Binding this helix-turn-helix transcriptional regulator from Streptosporangiales means covering nonpolar and aromatic side chains while accommodating the acidic and basic residues among them. All structures and binding effects here are predictions from modeled interfaces, not measurements.

Target sequence: MRLLPHPATEDIELTEVLRALADPIRLKIVARLATVGEMTCGEATDHLGVHKSTASHHHRALREAGVVYTKQEGRLKYISLRRYDLDARFPGLLDSVITASGDHPADATSGPRPPDATSGDHQAVAASGERGRD

Starting nanobody (VHH) sequence: EVQLLESGGGEVQPGGSLRLSCAASGFTISTNDVSWYRQAPGKQREWVSVINSAGSIDYAESVKGRFTISRDNAKNTLYLQMSSLRAEDTAVYYCAKLEPIRGIVPTKYWGQGTLVTVKP

Predicted complex (target, then binder):
Amino acid sequence: MRLLPHPATEDIELTEVLRALADPIRLKIVARLATVGEMTCGEATDHLGVHKSTASHHHRALREAGVVYTKQEGRLKYISLRRYDLDARFPGLLDSVITASGDHPADATSGPRPPDATSGDHQAVAASGERGRD
Amino acid sequence: EVQLLESGGGEVQPGGSLRLSCAASGFTISTNDVSWYRQAPGKQREWVSVINSAGSIDYAESVKGRFTISRDNAKNTLYLQMSSLRAEDTAVYYCAKLEPIRGIVPTKYWGQGTLVTVKP
């Protein structure tokens, strides 16, 4: 297992982070990682309907800007946010971006209500990756 | 010591339902990121669902609308309610806990798994 190349924390530049985040697909990747934590690169984009080569470019852009780590483990690449490093360099930036990305009008995500052990489906209509219809 | 014990697997007909449980010890489910994964025969382990420490929930596209993740904080137990089961849902299901990230790639703790078989 090894990490793919990424900038040292002190080398992360604000403008490069902002450039990497200035993309609808990359914002959705970041938002999913903020919710899920670590996942494969394929899992991070499975809700977005993009080609594998396009997904690879997005993952690379996030990694080279210092927004994510990418861990290679066999044939799989796992991706996760560099939250600790980004918070140290730019306090509040990542949280603001994630919050703004999730605050679309008309319940793209109704606030999660943890169900009781017997409850199934609350806001099921809104709980899908079919959000591409914005 | 972190431990995760899955139960509730079994055989079910297509269209059927099962509820999986994951009893946790050594940590508090409500303040941690906890997930379900599955591994079908001959395939890689894949993410199914998460409920994170903030209470946010997400699902893999293949199970969205059919599976519901939940937790019972008093019992320190994670659940996966599965409905409308299909043959492709046949897998060993694992629960997992994600350690907080401290500048390196996160570590996961895994349970032993519970087998779900959807008979044709």
């Amino acid at each position: 297992m090894r990490l793919l190349p990424h900038p040292a924390t002190e080398d992360i530049e604000l403008t490069e982070v902002l450039r990497a985040l200035a993309d609808p697909i990359r914002l959705k990747i970041v938002a999913r990682l903020a919710t899920v934590g670590e996942m494969t690169c394929g899992e991070a984009t499975d809700h977005l309907g993009v080609h594998k080569s396009t997904a690879s470019h997005h993952h690379r852009a996030l990694r080279e800007a210092g927004v994510v780590y990418t861990k290679q483990e066999g044939r799989l690449k796992y991706i996760s946010l560099r939250r600790y490093d980004l918070d140290a360099r730019f306090p509040g930036l990542l949280d603001s971006v994630i919050t703004a990305s999730g605050d679309h009008p008309a319940d793209a995500t109704s606030g999660p209500r943890p169900p009781d052990a017997t409850s199934g489906d609350h806001q099921a209509v809104a709980a899908s990756g079919e959000r591409g219809r914005d | 010591e972190v431990q995760l014990l899955e139960s509730g697997g079994g055989e079910v007909q297509p269209g059927g339902s099962l509820r999986l449980s994951c009893a946790a010890s050594g940590f508090t489910i409500s303040t941690n990121d906890v997930s379900w994964y599955r591994q079908a025969p001959g395939k890689q382990r894949e993410w199914v669902s998460v409920i994170n420490s903030a209470g946010s929930i997400d699902y893999a596209e293949s199970v969205k609308g059919r599976f519901t993740i939940s937790r019972d904080n008093a019992k320190n137990t994670l659940y996966l309610q599965m409905s409308s089961l299909r043959a492709e849902d046949t897998a060993v299901y694992y629960c997992a806990k994600l350690e907080p990230i401290r500048g390196i790639v996160p570590t996961k703790y895994w349970g032993q798994g519970t087998l779900v078989t959807v008979k044709p």

Numbering is sequential along each chain and follows no antibody scheme. The binder's CDR2 and framework W47 meet the target around R32, T35 and V36, while CDR3 reaches target L3, E38 and Y69. Each round mutates the current lead, initially the starting design, and is compared with it.

## Round 1: position 103

Here G to V at position 103 is examined, and predicted binding is greatly diminished. The glycine, in CDR3, makes a backbone hydrogen bond to target Y69, whereas the variant cannot be placed reliably. A branched side chain may crowd the contact or restrict the backbone.

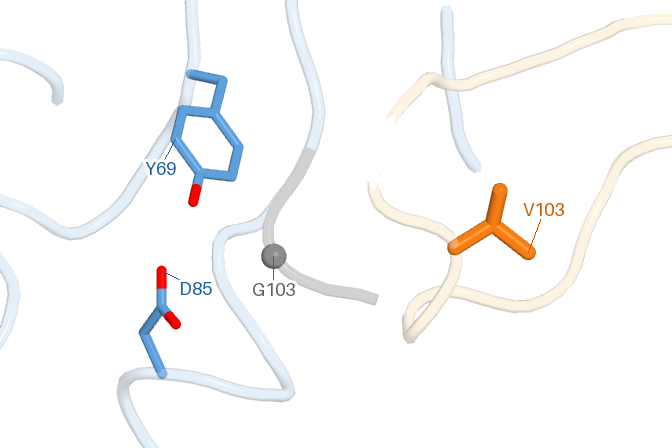
G to V at position 103, overlaid on the earlier pose, with the old residue gray, the new orange, and target Y69 and D85 blue. Here and below, any dashes link polar atoms that lie close in one sampled model; only those that persist from model to model count as bonds in the text.

## Round 2: position 56

Following S to I at position 56, the complex shows severely impaired predicted binding. The CDR2 serine only grazes target T35 and P112, and isoleucine yields no dependable binding arrangement. Such light contacts do not explain the loss.

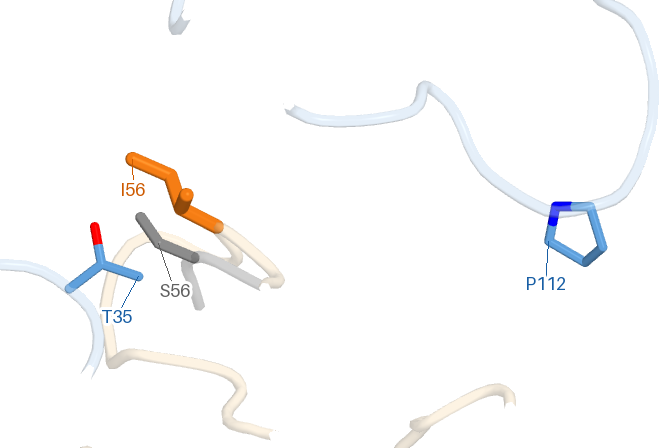
S to I at position 56, with target T35 and P112.

## Round 3: positions 50 and 104

The complex bearing V to M at position 50 and I to V at position 104 is predicted to be far looser than with the current lead. Binder V50 rests against target T35 and V36, and binder I104 brushes target Y69. The variant's placement is uncertain, and neither mutation can be blamed separately.

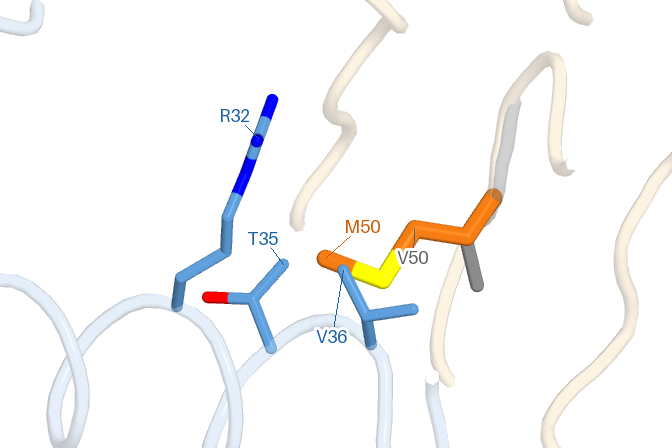
V to M at position 50, overlaid on the earlier pose, with target R32, T35 and V36.

## Round 4: position 101

Modeling suggests that, upon I to F at position 101, the binder loses affinity. This CDR3 isoleucine skims target S80, L81 and Y84; phenylalanine instead lies against target Y69, and the binder shifts. The new aromatic contact may not repay that displacement.

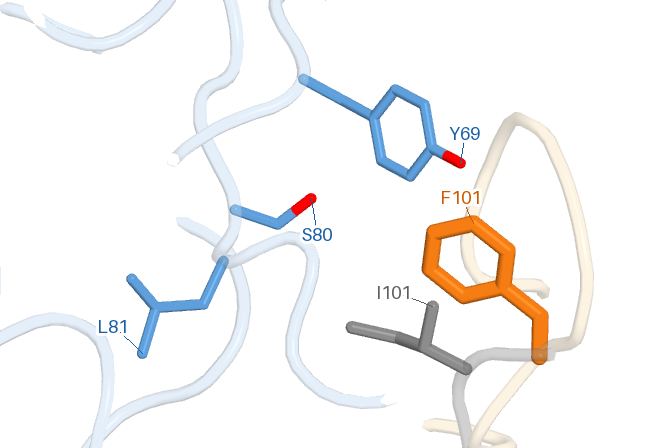
I to F at position 101, with target Y69, S80 and L81.

## Round 5: position 58

With D to K at position 58, computed affinity falls sharply. The CDR2 aspartate forms a salt bridge with target R32, while the variant has no well-defined placement. Charge reversal probably turns that attraction into repulsion.

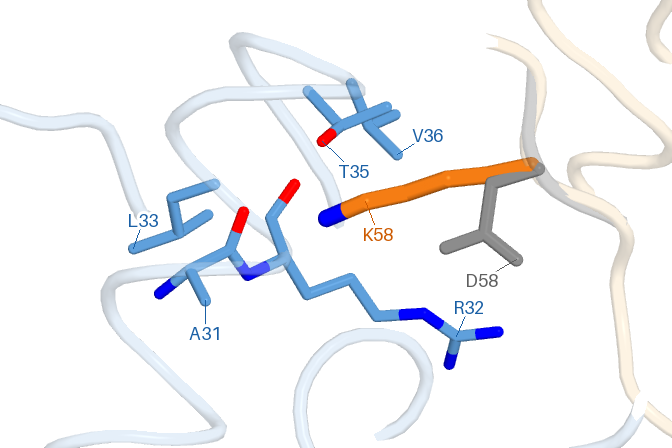
D to K at position 58, overlaid on the earlier pose, with target R32, T35 and V36.

## Round 6: position 103

For G to I at position 103, predicted binding goes down steeply. No reliable complex emerges to preserve the backbone hydrogen bond to target Y69. As with valine, the loop seems to need glycine's small size or conformational freedom.

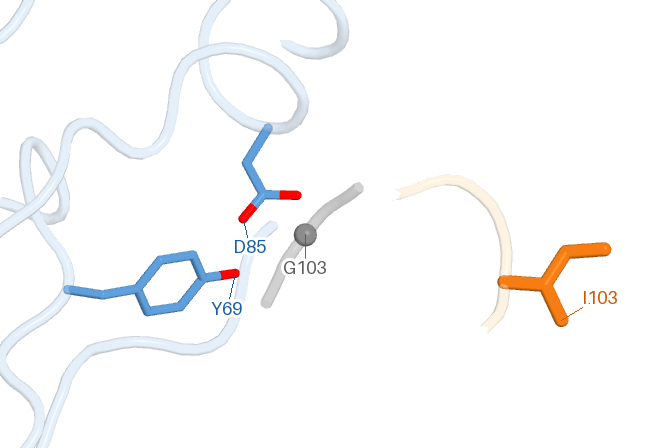
G to I at position 103, overlaid on the earlier pose, with target Y69 and D85.

## Round 7: position 58

Here D to L at position 58 is examined, and modeled binding is much diminished. Aspartate touches target V36 as well as pairing with target R32; leucine's contacts cannot be assigned with confidence. Leucine is similarly shaped but neutral, which points to the lost charge as the cause.

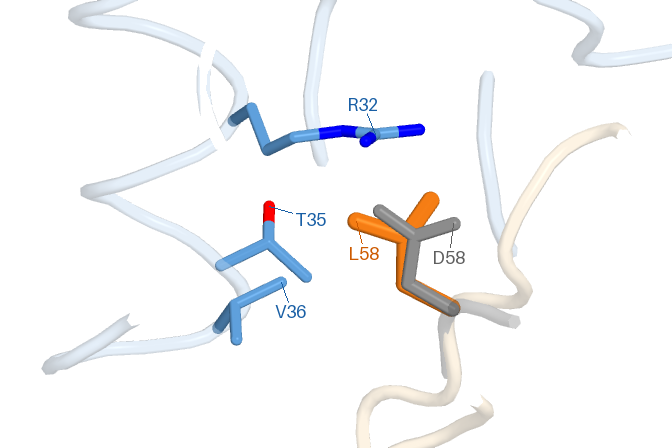
D to L at position 58, with target R32, T35 and V36.

## Round 8: position 56

Following S to R at position 56, the complex shows improved predicted binding, and this variant becomes the current lead. The binder shifts, keeping a glancing contact with target T35 but not with target P112. These contacts leave the gain unexplained, although the contrast with isoleucine suggests that a polar side chain suits this peripheral position.

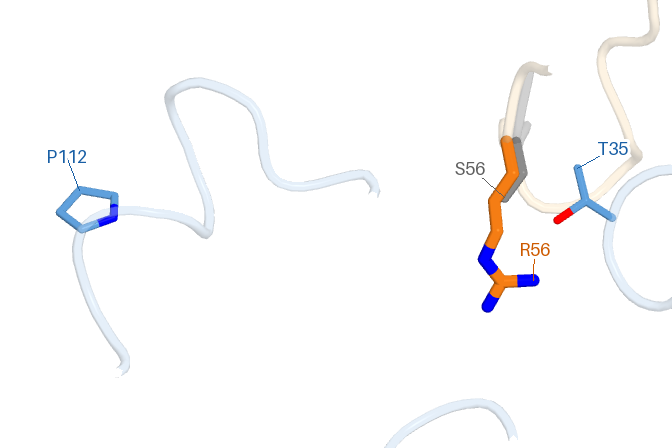
S to R at position 56, with target T35 and P112.

## Round 9: positions 102 and 104

The complex bearing R to V at position 102 and I to G at position 104 is predicted to be tighter, and both mutations are carried forward. The binder sits differently, with valine nestling against target Y84, which arginine only grazed. Glycine trades isoleucine's packing against target L3 and Y69 for a backbone hydrogen bond to Y69. Better nonpolar contact and a closer backbone approach could both contribute, but their effects are not separated.

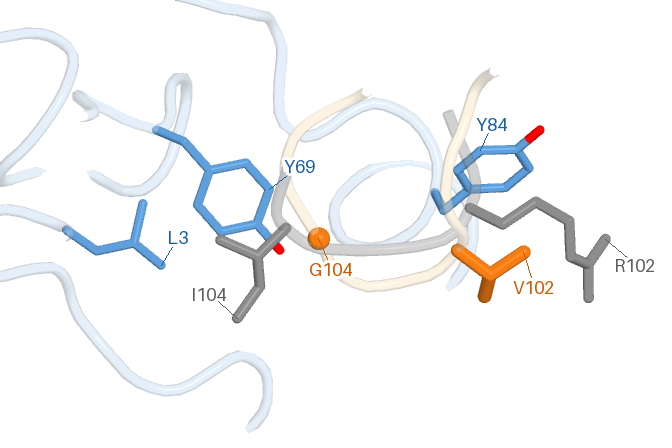
R to V at position 102 and I to G at position 104, with target L3, Y69 and Y84.

## Round 10: position 104

Modeling suggests that, upon G to F at position 104, the binder loses much of its affinity. The backbone hydrogen bond to target Y69 gives way to packing against target L3 and Y69, in a different binding arrangement. The rigid ring may hold the backbone away from its partner.

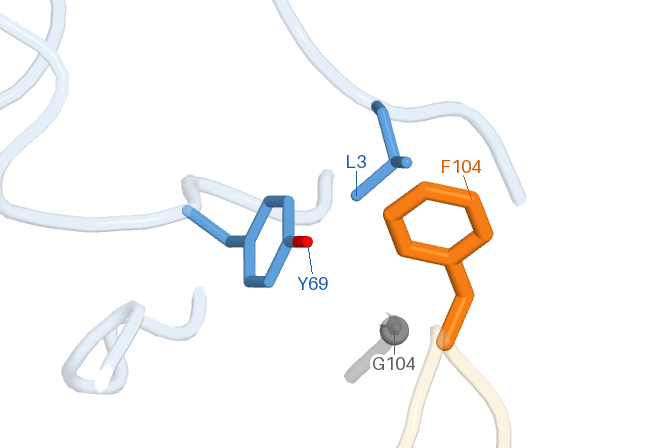
G to F at position 104, with target L3 and Y69.

## Round 11: position 105

With V to P at position 105, predicted affinity rises, and the mutation joins the current lead. The binder shifts, and proline keeps valine's contacts with target Y69 and K71 while adding target L3. Its ring may also steady CDR3 next to the flexible glycines.

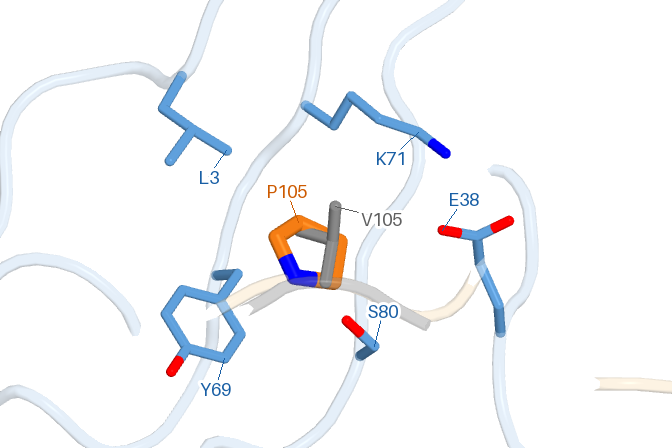
V to P at position 105, with target L3, Y69 and K71.

## Round 12: position 58

For D to Y at position 58, computed binding goes down sharply. Tyrosine lies against target R32, T35 and V36, but the salt bridge to R32 is gone. The binder also shifts, and its N52 loses a hydrogen bond to the target T35 backbone. Added packing appears a poor substitute for these polar interactions.

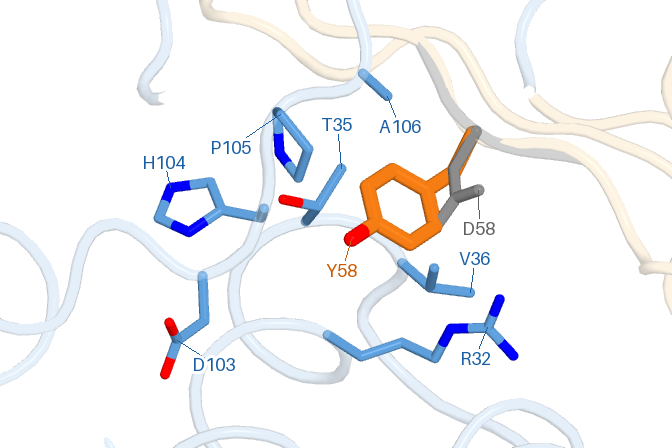
D to Y at position 58, with the earlier binder overlaid on the new pose beside target R32, T35 and V36.

## Round 13: position 100

Here P to L at position 100 is examined; predicted binding is essentially unaffected, so the current lead keeps proline. Both residues contact target Y84, suggesting that either nonpolar side chain serves. The binder shifts and its G103 loses the backbone hydrogen bond to target Y69, without evident net cost.

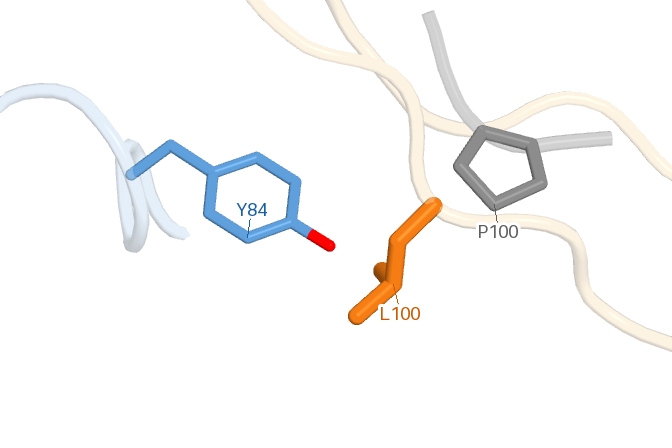
P to L at position 100, with target Y84.

## Round 14: position 104

Following G to M at position 104, the complex shows roughly unchanged predicted binding, and glycine stays. Despite a shift of the binder, methionine preserves the backbone hydrogen bond to target Y69. Its flexible chain can probably move aside where phenylalanine's ring cannot.

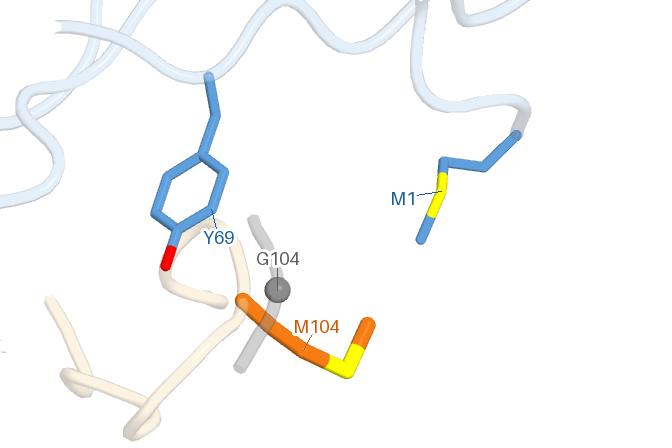
G to M at position 104, with target M1 and Y69.

## Round 15: positions 102 and 106

The complex bearing V to L at position 102 and P to K at position 106 is predicted to be far looser. Leucine maintains contact with target Y84, but lysine merely brushes target G37, whereas proline rested against target E38 and S80. The binder shifts, and its P105 leaves target Y69. Losing proline may unsettle the loop, although neither mutation is tested alone.

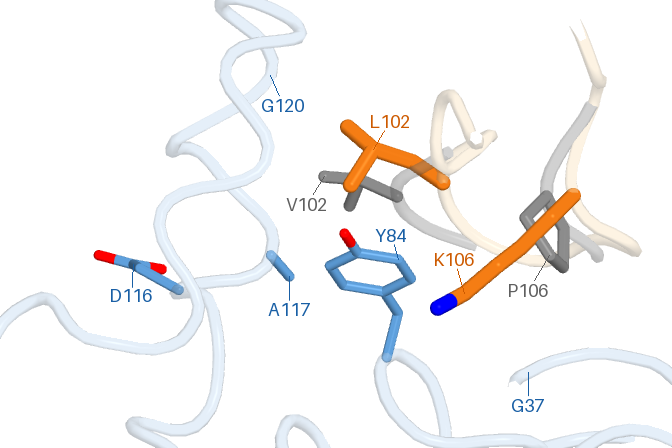
V to L at position 102 and P to K at position 106, with the earlier binder overlaid on the new pose beside target G37 and Y84.

## Round 16: positions 50 and 102

Modeling suggests that, upon V to F at position 50 and V to Y at position 102, the binder loses a great deal of affinity. Phenylalanine adds target G37 to valine's contacts with target T35 and V36, tyrosine still meets target Y84, and binder D58 gains contact with target V36. The contacts do not explain the loss; extra bulk at either position may cause strain.

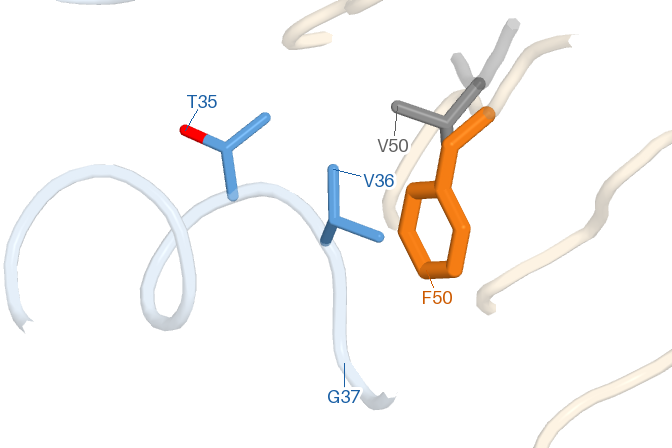
V to F at position 50, with target T35, V36 and G37.

## The resulting design

The best design is predicted to bind far better than the start. It carries S to R at position 56, R to V at position 102, I to G at position 104 and V to P at position 105.

Final sequence: EVQLLESGGGEVQPGGSLRLSCAASGFTISTNDVSWYRQAPGKQREWVSVINSAGRIDYAESVKGRFTISRDNAKNTLYLQMSSLRAEDTAVYYCAKLEPIVGGPPTKYWGQGTLVTVKP

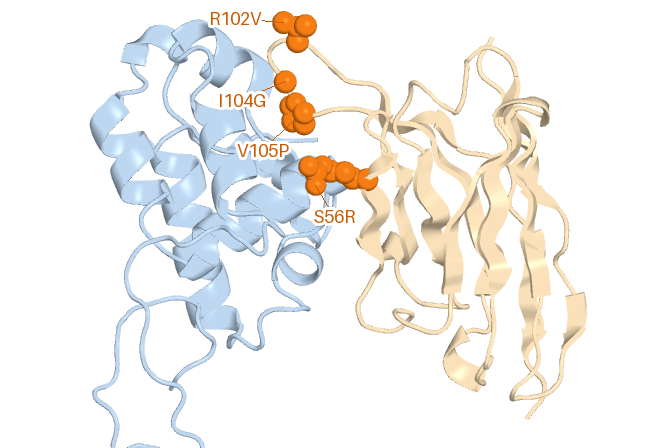
The final complex, with the target pale blue, the binder pale orange and side chains that differ from the start as orange spheres.

Around target R32, T35 and V36, the predictions favor a binder with an acidic D58, a hydrogen-bonding N52 and nonpolar packing from W47 and a compact V50. Nearby, arginine is the preferred residue among those tried at binder position 56.

In CDR3, they favor modest nonpolar side chains at positions 100 and 102 against target Y84, then backbone hydrogen bonds to target Y69 from glycine at 103 and glycine or methionine at 104. Prolines at 105 and 106 cover target L3, E38, Y69, K71 and S80, and binder K108 pairs with target E38.

The predictions disfavor removing the negative charge at binder position 58, valine or isoleucine at 103, isoleucine at 56, and phenylalanine at 101 or 104. Enlarging binder V50 or replacing its P106 also looks risky, though that evidence comes only from paired mutations.